Nanobody design against YjbR from Asticcacaulis

The starting design is a 117-residue nanobody that sits against a mostly helical patch of the YjbR protein from Asticcacaulis, using CDR2, CDR3 and part of its framework. The structures and binding effects described here come from computation, and none has been measured.

Target sequence: MVDSALVHELVAVLPGAINDSTPERLIFSVRGRGFAWTFMQRDTPKQKRWPNRDVLAVSCPLDHKELLIEAAPDIFFDDAHYRGYPAVLVRLPAISADELANLLARAHAMQLNKPLKPKRPRQ

Starting binder sequence: QVQLQESGGGLVQAGGSLRLSCKASGITSSISAITWYRQAPGKERELVALILSSGRRITVDSVKGRFTISRDNVQNTVYLEMNNLKPEDTAVYYCNALDGVLSEHYWGQGTQVTVSS

Modelled complex:
């Protein structure tokens, strides 16, 4: 149901969102912090990662990630590469536009509202 | 230049209804979305609902089934119909227009919604 054109439209409404996407990969950030991107899938440990256009990684607190996967594993899942990382993998064909918009808005807000790290003065 | 003016806020009891209006001037074909945000005291501004130039309407899960976004192109006005209001909906509500060509956001000044228990 959700295609890449809709993902672009949903991200564009988020203030300060930067679109660095290519035809092969979605790449979105705010204040230099990534909040959504195309999952780079690896089928076996020896193979190169490839961009799975049906799967969007979205920034998400770890406890919320676990709840999403438990509640809707046909939509949300994890990967060994992402274990312990604050992002959930989303099957774009399975998620509704309303749910994706909410998830993207929360990911955007998470990254936008992180405190800036002050530059350490050189001594 | 796009200018937005919100109205329709106020004090209402829980379970009540309000309709917010966002009257726009200077709307051009490059405007790709009109969005309602809200911000409660001490909290981050959050998306509530949006309408894309295609007519697609999106509402977030916390207000789905209670809030409806709509557009009147004759009046150049976007509405947020808010039903079954809860104290958690208390916030300043902002209207935002996105110029999709320039990647510029235009904001209204906001309208206060207060839902008492």
């Amino acid at each position: 149901m959700v295609d890449s054109a809709l993902v672009h439209e949903l991200v564009a409404v988020l203030p300060g969102a930067i679109n660095d996407s290519t035809p092969e990969r979605l790449i979105f950030s705010v204040r230099g912090r990534g909040f959504a991107w195309t999952f780079m899938q690896r089928d076996t440990p020896k193979q190169k990662r490839w961009p799975n256009r049906d799967v969007l990684a979205v920034s998400c607190p770890l406890d919320h990630k676990e709840l999403l996967i438990e509640a809707a594993p046909d939509i949300f899942f994890d990967d060994a590469h992402y274990r312990g990382y604050p992002a959930v993998l989303v099957r774009l064909p399975a998620i509704s536009a309303d749910e994706l918009a909410n998830l993207l808005a929360r990911a955007h807000a998470m990254q936008l509202n992180k405190p800036l790290k002050p530059k350490r003065p050189r001594q | 230049q796009v200018q937005l003016q919100e109205s329709g806020g106020g004090l209402v009891q829980a379970g009540g209804s309000l309709r917010l209006s966002c009257k726009a001037s200077g709307i051009t074909s490059s405007i790709s979305a009109i969005t309602w945000y809200r911000q409660a005291p001490g909290k981050e501004r959050e998306l509530v609902a949006l309408i894309l130039s295609s007519g697609r309407r999106i509402t977030v899960d916390s207000v789905k089934g209670r809030f409806t976004i709509s557009r009147d192109n004759v009046q150049n006005t976007v509405y947020l119909e808010m039903n079954n209001l809860k104290p958690e909906d208390t916030a300043v509500y902002y209207c935002n227009a996105l110029d999709g060509v320039l990647s510029e956001h235009y904001w209204g000044q906001g309208t206060q919604v207060t839902v008492s228990s």

Numbering is sequential along each chain, with no antibody scheme applied. In CDR2, binder L52 lies against target E9, R56 against target L6, and I58 against target L10, A97 and D98. In CDR3, binder L98 covers target A12 and V13, and H105 covers target V13 and P15.

From the binder's framework, Y37 and W107 flank target P15, and Y37 also hydrogen-bonds to the backbone of target V13. Binder E44 hydrogen-bonds to target N113, L47 meets target A105, V60 meets target N102, and K64 forms a salt bridge with target D98. Each step mutates the parent sequence, meaning the best binder so far.

Step 1. T35S removes a methyl group from a CDR1 threonine that grazes target V13. The predicted effect on binding is strongly detrimental. The variant cannot be placed reliably on the target, a result that so light a contact does not explain.

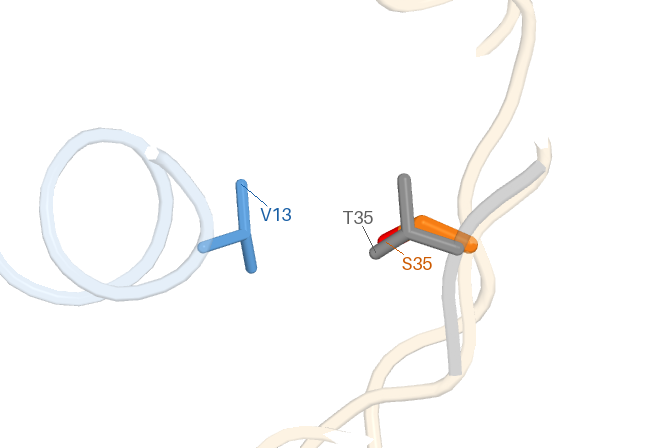
T35S near target V13, with the old side chain in gray, the new one in orange and the target in blue. Each close-up shows one of several predicted models, with close polar atoms joined by dashes; some don't hold up in repeat predictions, and the text doesn't count them.

Step 2. T59Y puts an aromatic ring in place of a CDR2 threonine that just reaches target D98. The computed consequence is roughly preserved binding. Tyrosine makes the same marginal contact, so its extra bulk seems to find little use, and the parent sequence stays.

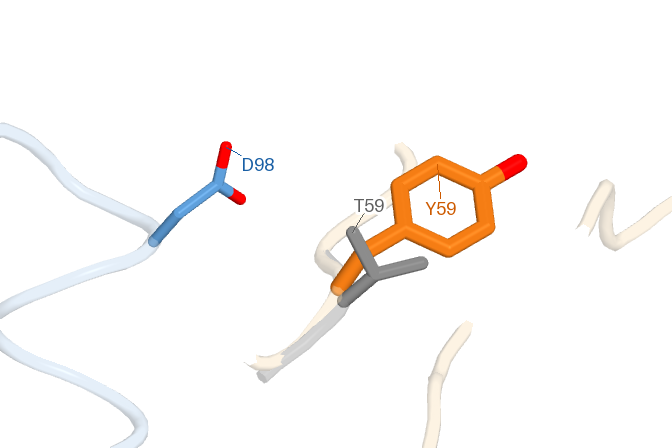
T59Y with target D98.

Step 3. I58K replaces the CDR2 isoleucine resting on target L10, A97 and D98. One would expect this variant to bind much more weakly than the parent sequence. No dependable pose emerges. Although lysine could in principle pair with target D98, it probably fits poorly against the nonpolar leucine and alanine.

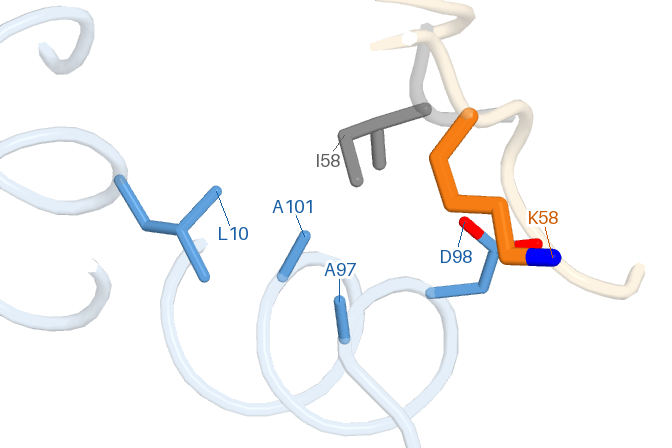
I58K laid onto the parent's pose, with target L10, A97, D98 and A101.

Step 4. H105R exchanges the CDR3 histidine covering target V13 and P15 for arginine. Against the parent sequence, it likely loses by a wide margin, and its placement is uncertain. A compact, flat ring may suit this valine and proline better than a long, charged chain.

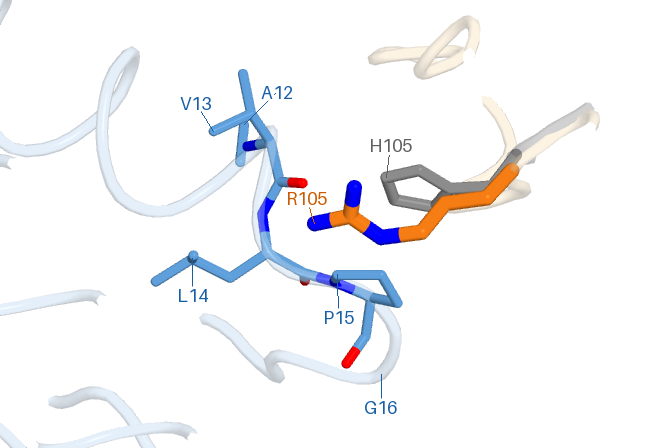
H105R laid onto the parent's pose, with target residues A12 through G16.

Step 5. L52D+R57G changes two CDR2 residues: the leucine lying along target E9 and an arginine that skims target D98. With both present, the binder's hold is predicted to loosen greatly, and no clear pose remains. Aspartate could repel target E9, while glycine removes a positive charge and may make the loop more flexible. The two effects cannot be separated.

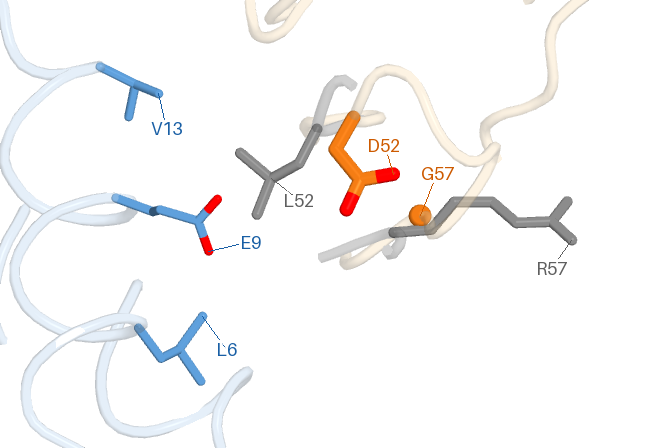
L52D+R57G laid onto the parent's pose, with target L6, E9 and V13.

Step 6. T59V+L98N alters the threonine at the edge of target D98 and the CDR3 leucine covering target A12 and V13. The modelled effect on binding is detrimental. Binder V59 still only grazes target D98, while N98 trades the leucine's packing for a hydrogen bond to the backbone of target A12. That bond may not repay the lost packing, though either mutation could be responsible.

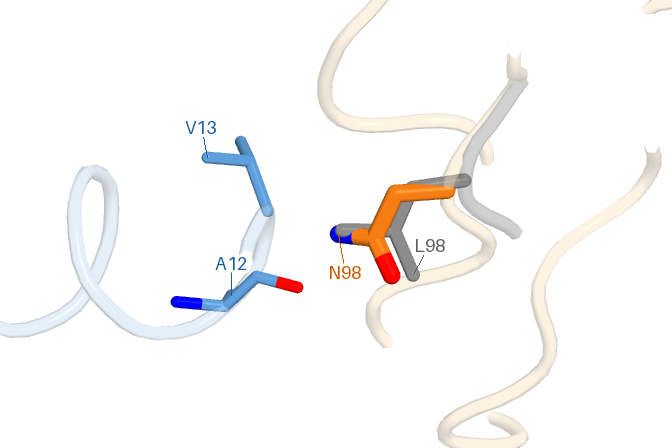
L98N with target A12 and V13.

Step 7. R56I+I58L replaces the arginine against target L6 and the isoleucine against target L10, A97 and D98. The predicted consequence is weakened binding, with no trustworthy pose. Both new residues are hydrophobic, so nonpolar character alone seems insufficient here. Their branching may matter, but neither mutation is tested alone.

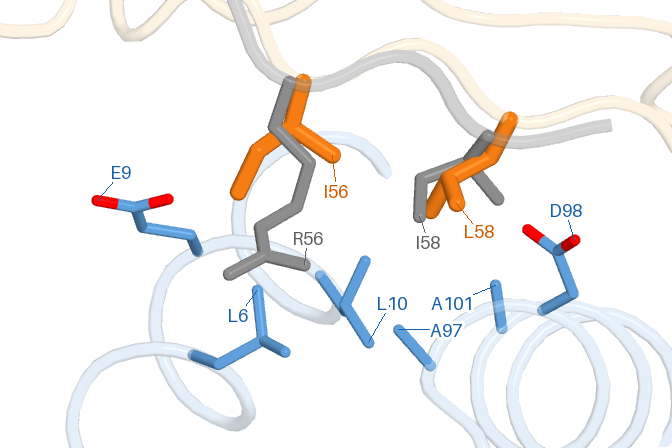
R56I+I58L with target L6, E9, L10, A97, D98 and A101.

Step 8. H105V places a small, branched residue where histidine covers target V13 and P15. One would expect far weaker binding than with the parent sequence. The variant finds no convincing position. Since arginine also fares badly here, the histidine's shape or hydrogen-bonding ability may be what this site needs.

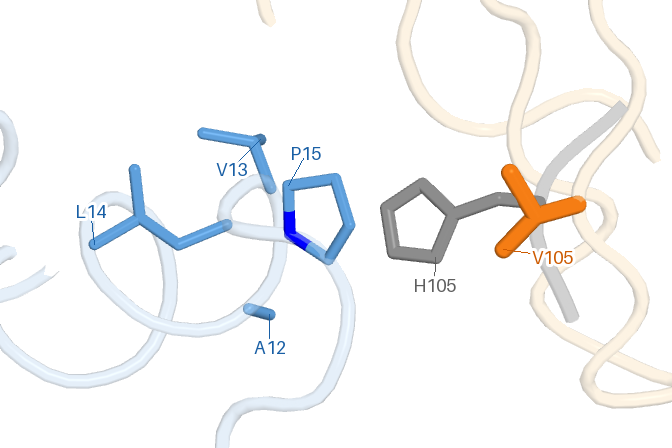
H105V laid onto the parent's pose, with target A12, V13, L14 and P15.

Step 9. R56K+L98H keeps a positive charge beside target L6 and swaps the leucine on target A12 and V13 for a polar ring. Against the parent sequence, the pair likely loses heavily on binding. Its pose is unresolved. Histidine may fit poorly on that nonpolar spot, but the lysine could contribute as well.

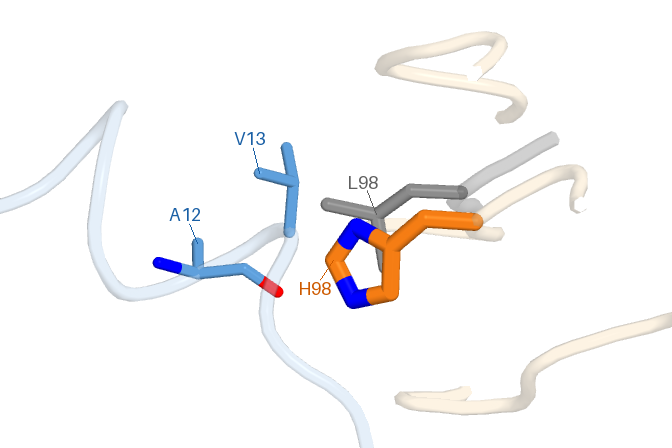
L98H with target A12 and V13.

Step 10. L52P+I58V replaces the leucine along target E9 and shortens the isoleucine on target L10, A97 and D98. With these mutations, the binder's grip is expected to loosen sharply. No reliable complex is obtained. Proline may distort CDR2 and valine offers less packing surface, so neither can be singled out.

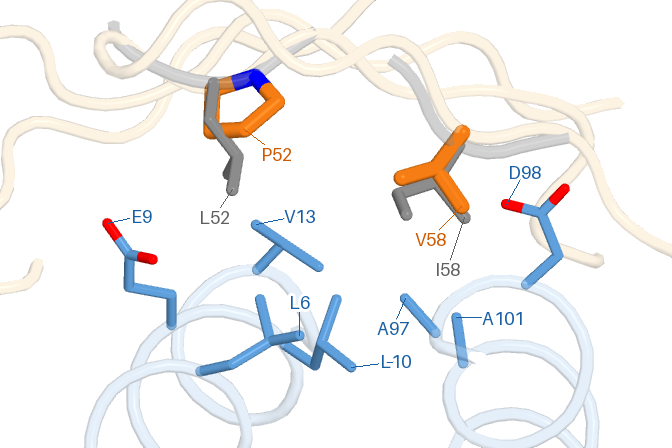
L52P+I58V laid onto the parent's pose, with target residues including E9, L10, A97 and D98.

Step 11. R56N+H105V shortens both the arginine on target L6 and the histidine on target V13 and P15. The computed effect on binding is severely detrimental, and the pose is again uncertain. H105V alone does comparable harm in step 8, so little can be learned about the asparagine.

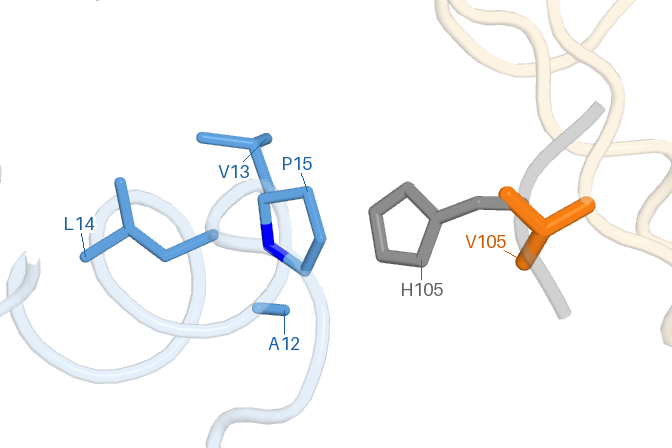
H105V laid onto the parent's pose, with target A12, V13, L14 and P15.

Step 12. I58V+L98T trims the isoleucine on target L10, A97 and D98 and the leucine on target A12 and V13. The predicted consequence is essentially preserved binding. Binder V58 brushes the same residues as isoleucine, plus target A101, and T98 still packs against target A12 and V13, perhaps through its methyl group. With no clear gain, the parent sequence stays.

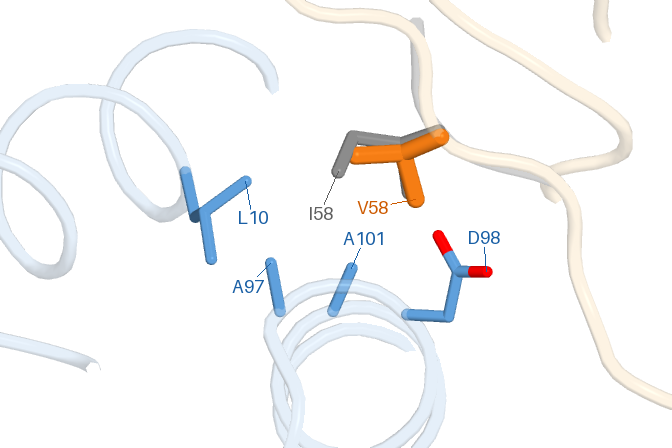
I58V with target L10, A97, D98 and A101.

Step 13. R56S+L98I cuts back the arginine on target L6 and reshapes the leucine on target A12 and V13. One would expect this variant to bind far more weakly than the parent sequence. It has no well-defined pose. Serine may be too short to reach target L6, though a poor fit of isoleucine is also possible.

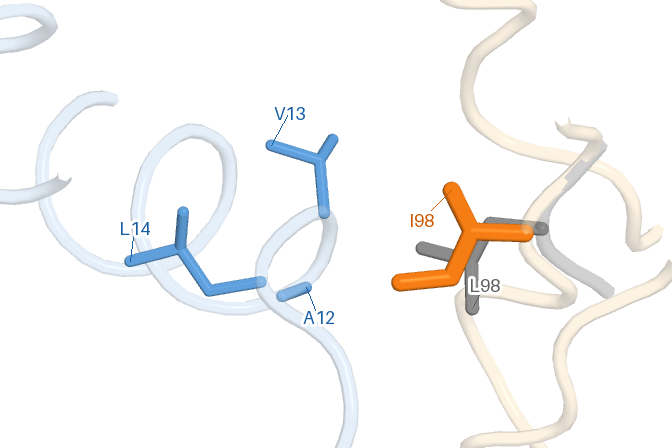
L98I laid onto the parent's pose, with target A12, V13 and L14.

Step 14. I58V, now alone, takes one carbon from the side chain on target L10, A97 and D98. Against the parent sequence, it likely loses badly on binding, and it cannot be positioned with confidence. The same valine is tolerated beside L98T in step 12, so lost packing cannot be the whole story. The contacts do not explain the difference.

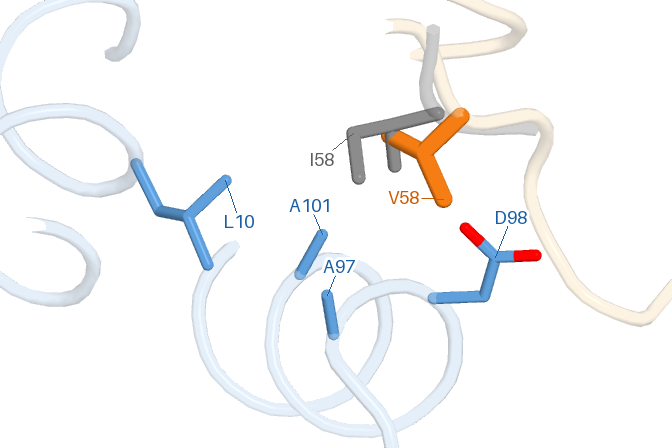
I58V laid onto the parent's pose, with target L10, A97, D98 and A101.

Step 15. L50F enlarges a CDR2 leucine that only skims target V13. With phenylalanine present, the binder's hold is predicted to tighten. The ring packs against target L10, V13 and A101, plausibly filling a nonpolar space that leucine leaves open. Binder T35 now presses on target V13, and D61 gains a backbone hydrogen bond to target N102. Meanwhile, binder Y37 loses its hydrogen bond to target V13, and L98 its packing there. This variant becomes the parent sequence.

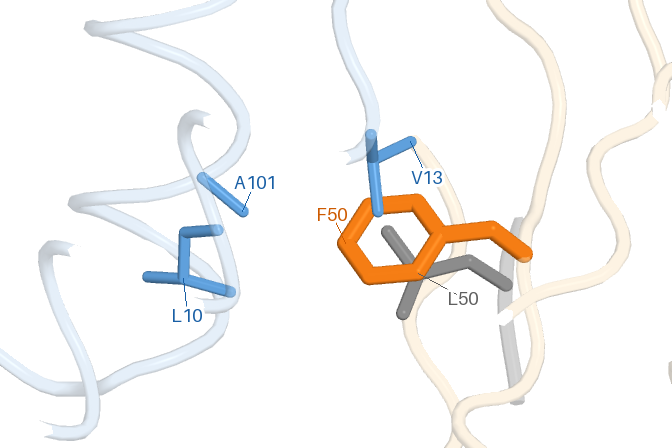
L50F with target L10, V13 and A101.

Step 16. T59Y returns in the L50F background, where the threonine lightly touches target N102. Its modelled effect on binding is detrimental. Binder Y59 makes a backbone hydrogen bond to target N102, and Y37 and L98 recover their contacts with target V13, while T35 loses its packing there. These exchanges do not clearly explain the decline, but a mutation that is neutral in one background need not be in another.

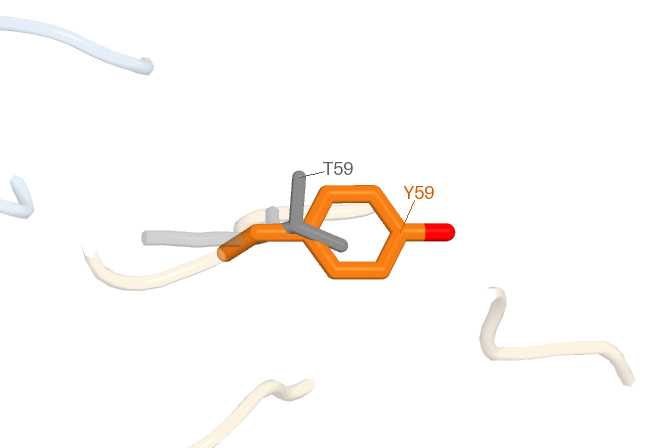
Close-up of T59Y on the binder.

Step 17. T35S+R56L changes the threonine now packed against target V13 and the arginine now lying on target L6 and A97. The predicted consequence is strengthened binding. Binder S35 just reaches target V13, and L56 lightly touches target L6, L10 and A97. Leucine may suit these nonpolar neighbors, and F50 may make the threonine's methyl dispensable, in contrast to step 1. Neither mutation can be credited alone, and both enter the parent sequence.

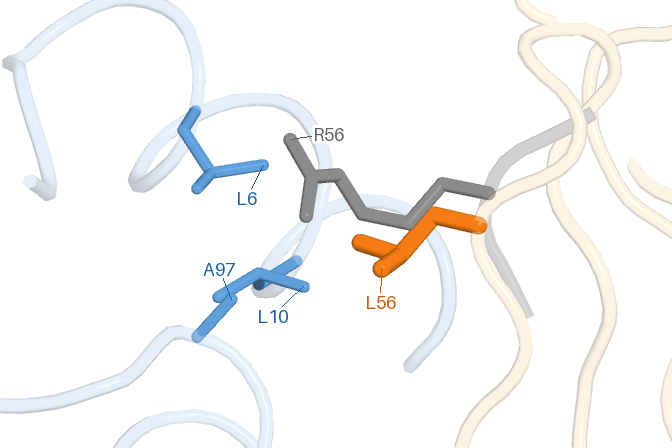
R56L with target L6, L10 and A97.

Step 18. A33Y+H105V enlarges a CDR1 alanine that grazes target V13 and replaces the histidine, which covers target V13 and P15 and now hydrogen-bonds to the backbone of target A12. One would expect much weaker binding than with the parent sequence. The binder adopts a different pose, with Y33 hydrogen-bonded to target H64 and resting on target R106, and V105 skimming target A109. Losing the histidine may unseat it, consistent with step 8, although the tyrosine could also crowd the original site.

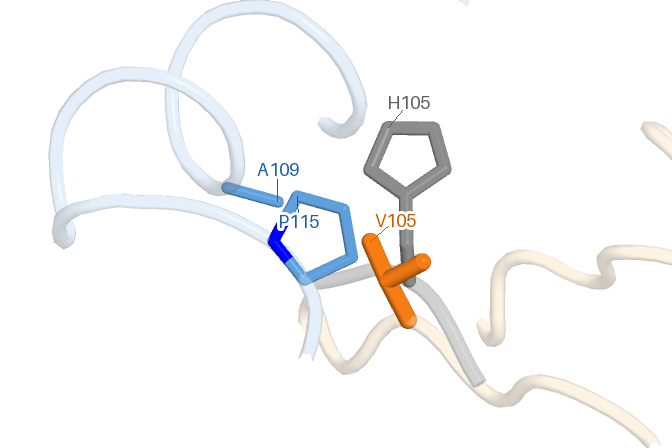
H105V with the parent binder laid onto the new pose, near target A109 and P115.

The best design overall is that of step 17, carrying T35S+L50F+R56L. It is predicted to bind far better than the starting design, and its interface is modelled with confidence.

Final binder sequence: QVQLQESGGGLVQAGGSLRLSCKASGITSSISAISWYRQAPGKERELVAFILSSGLRITVDSVKGRFTISRDNVQNTVYLEMNNLKPEDTAVYYCNALDGVLSEHYWGQGTQVTVSS

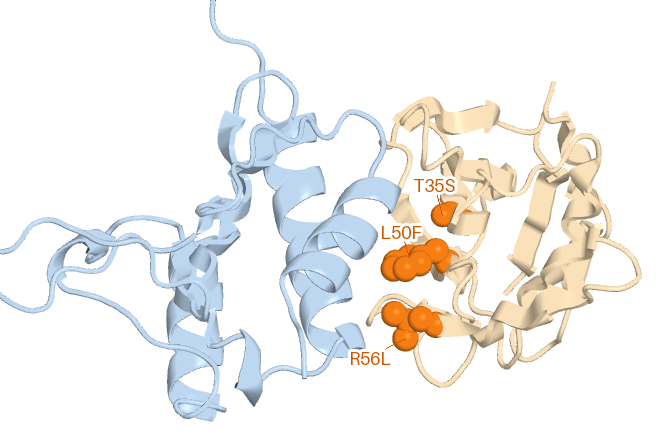
The final complex, with the target in pale blue, the binder in pale orange and the mutated side chains as orange spheres.

The predictions favor a binder that covers the nonpolar patch around target L10, V13 and A101. Phenylalanine at binder position 50 does this and is the only mutation that improves the design by itself. Beside it, they favor isoleucine at 58, against target D98 and A101, and leucine at 52, along target E9, although position 52 is only ever changed in pairs. Serine at 35 and leucine at 56 are supported only together and with F50.

Around target A12, V13 and P15, the preference is for histidine at binder position 105, which supplies both packing and a hydrogen bond. Binder position 98 appears to want some nonpolar surface against target A12, with leucine retained and threonine tolerated in one pairing. The unmutated binder framework completes the interface: Y37 and W107 on target P15, E44 on target N113, and the salt bridge from K64 to target D98. Binder T59 and D61 make backbone hydrogen bonds to target N102, though D61 also sits near the like charge of target D98.

The predictions argue against arginine or valine at binder position 105, lysine at 58, and tyrosine at 59 once F50 is present. Even the small trims I58V and T35S are risky, because their outcomes depend on the rest of the sequence.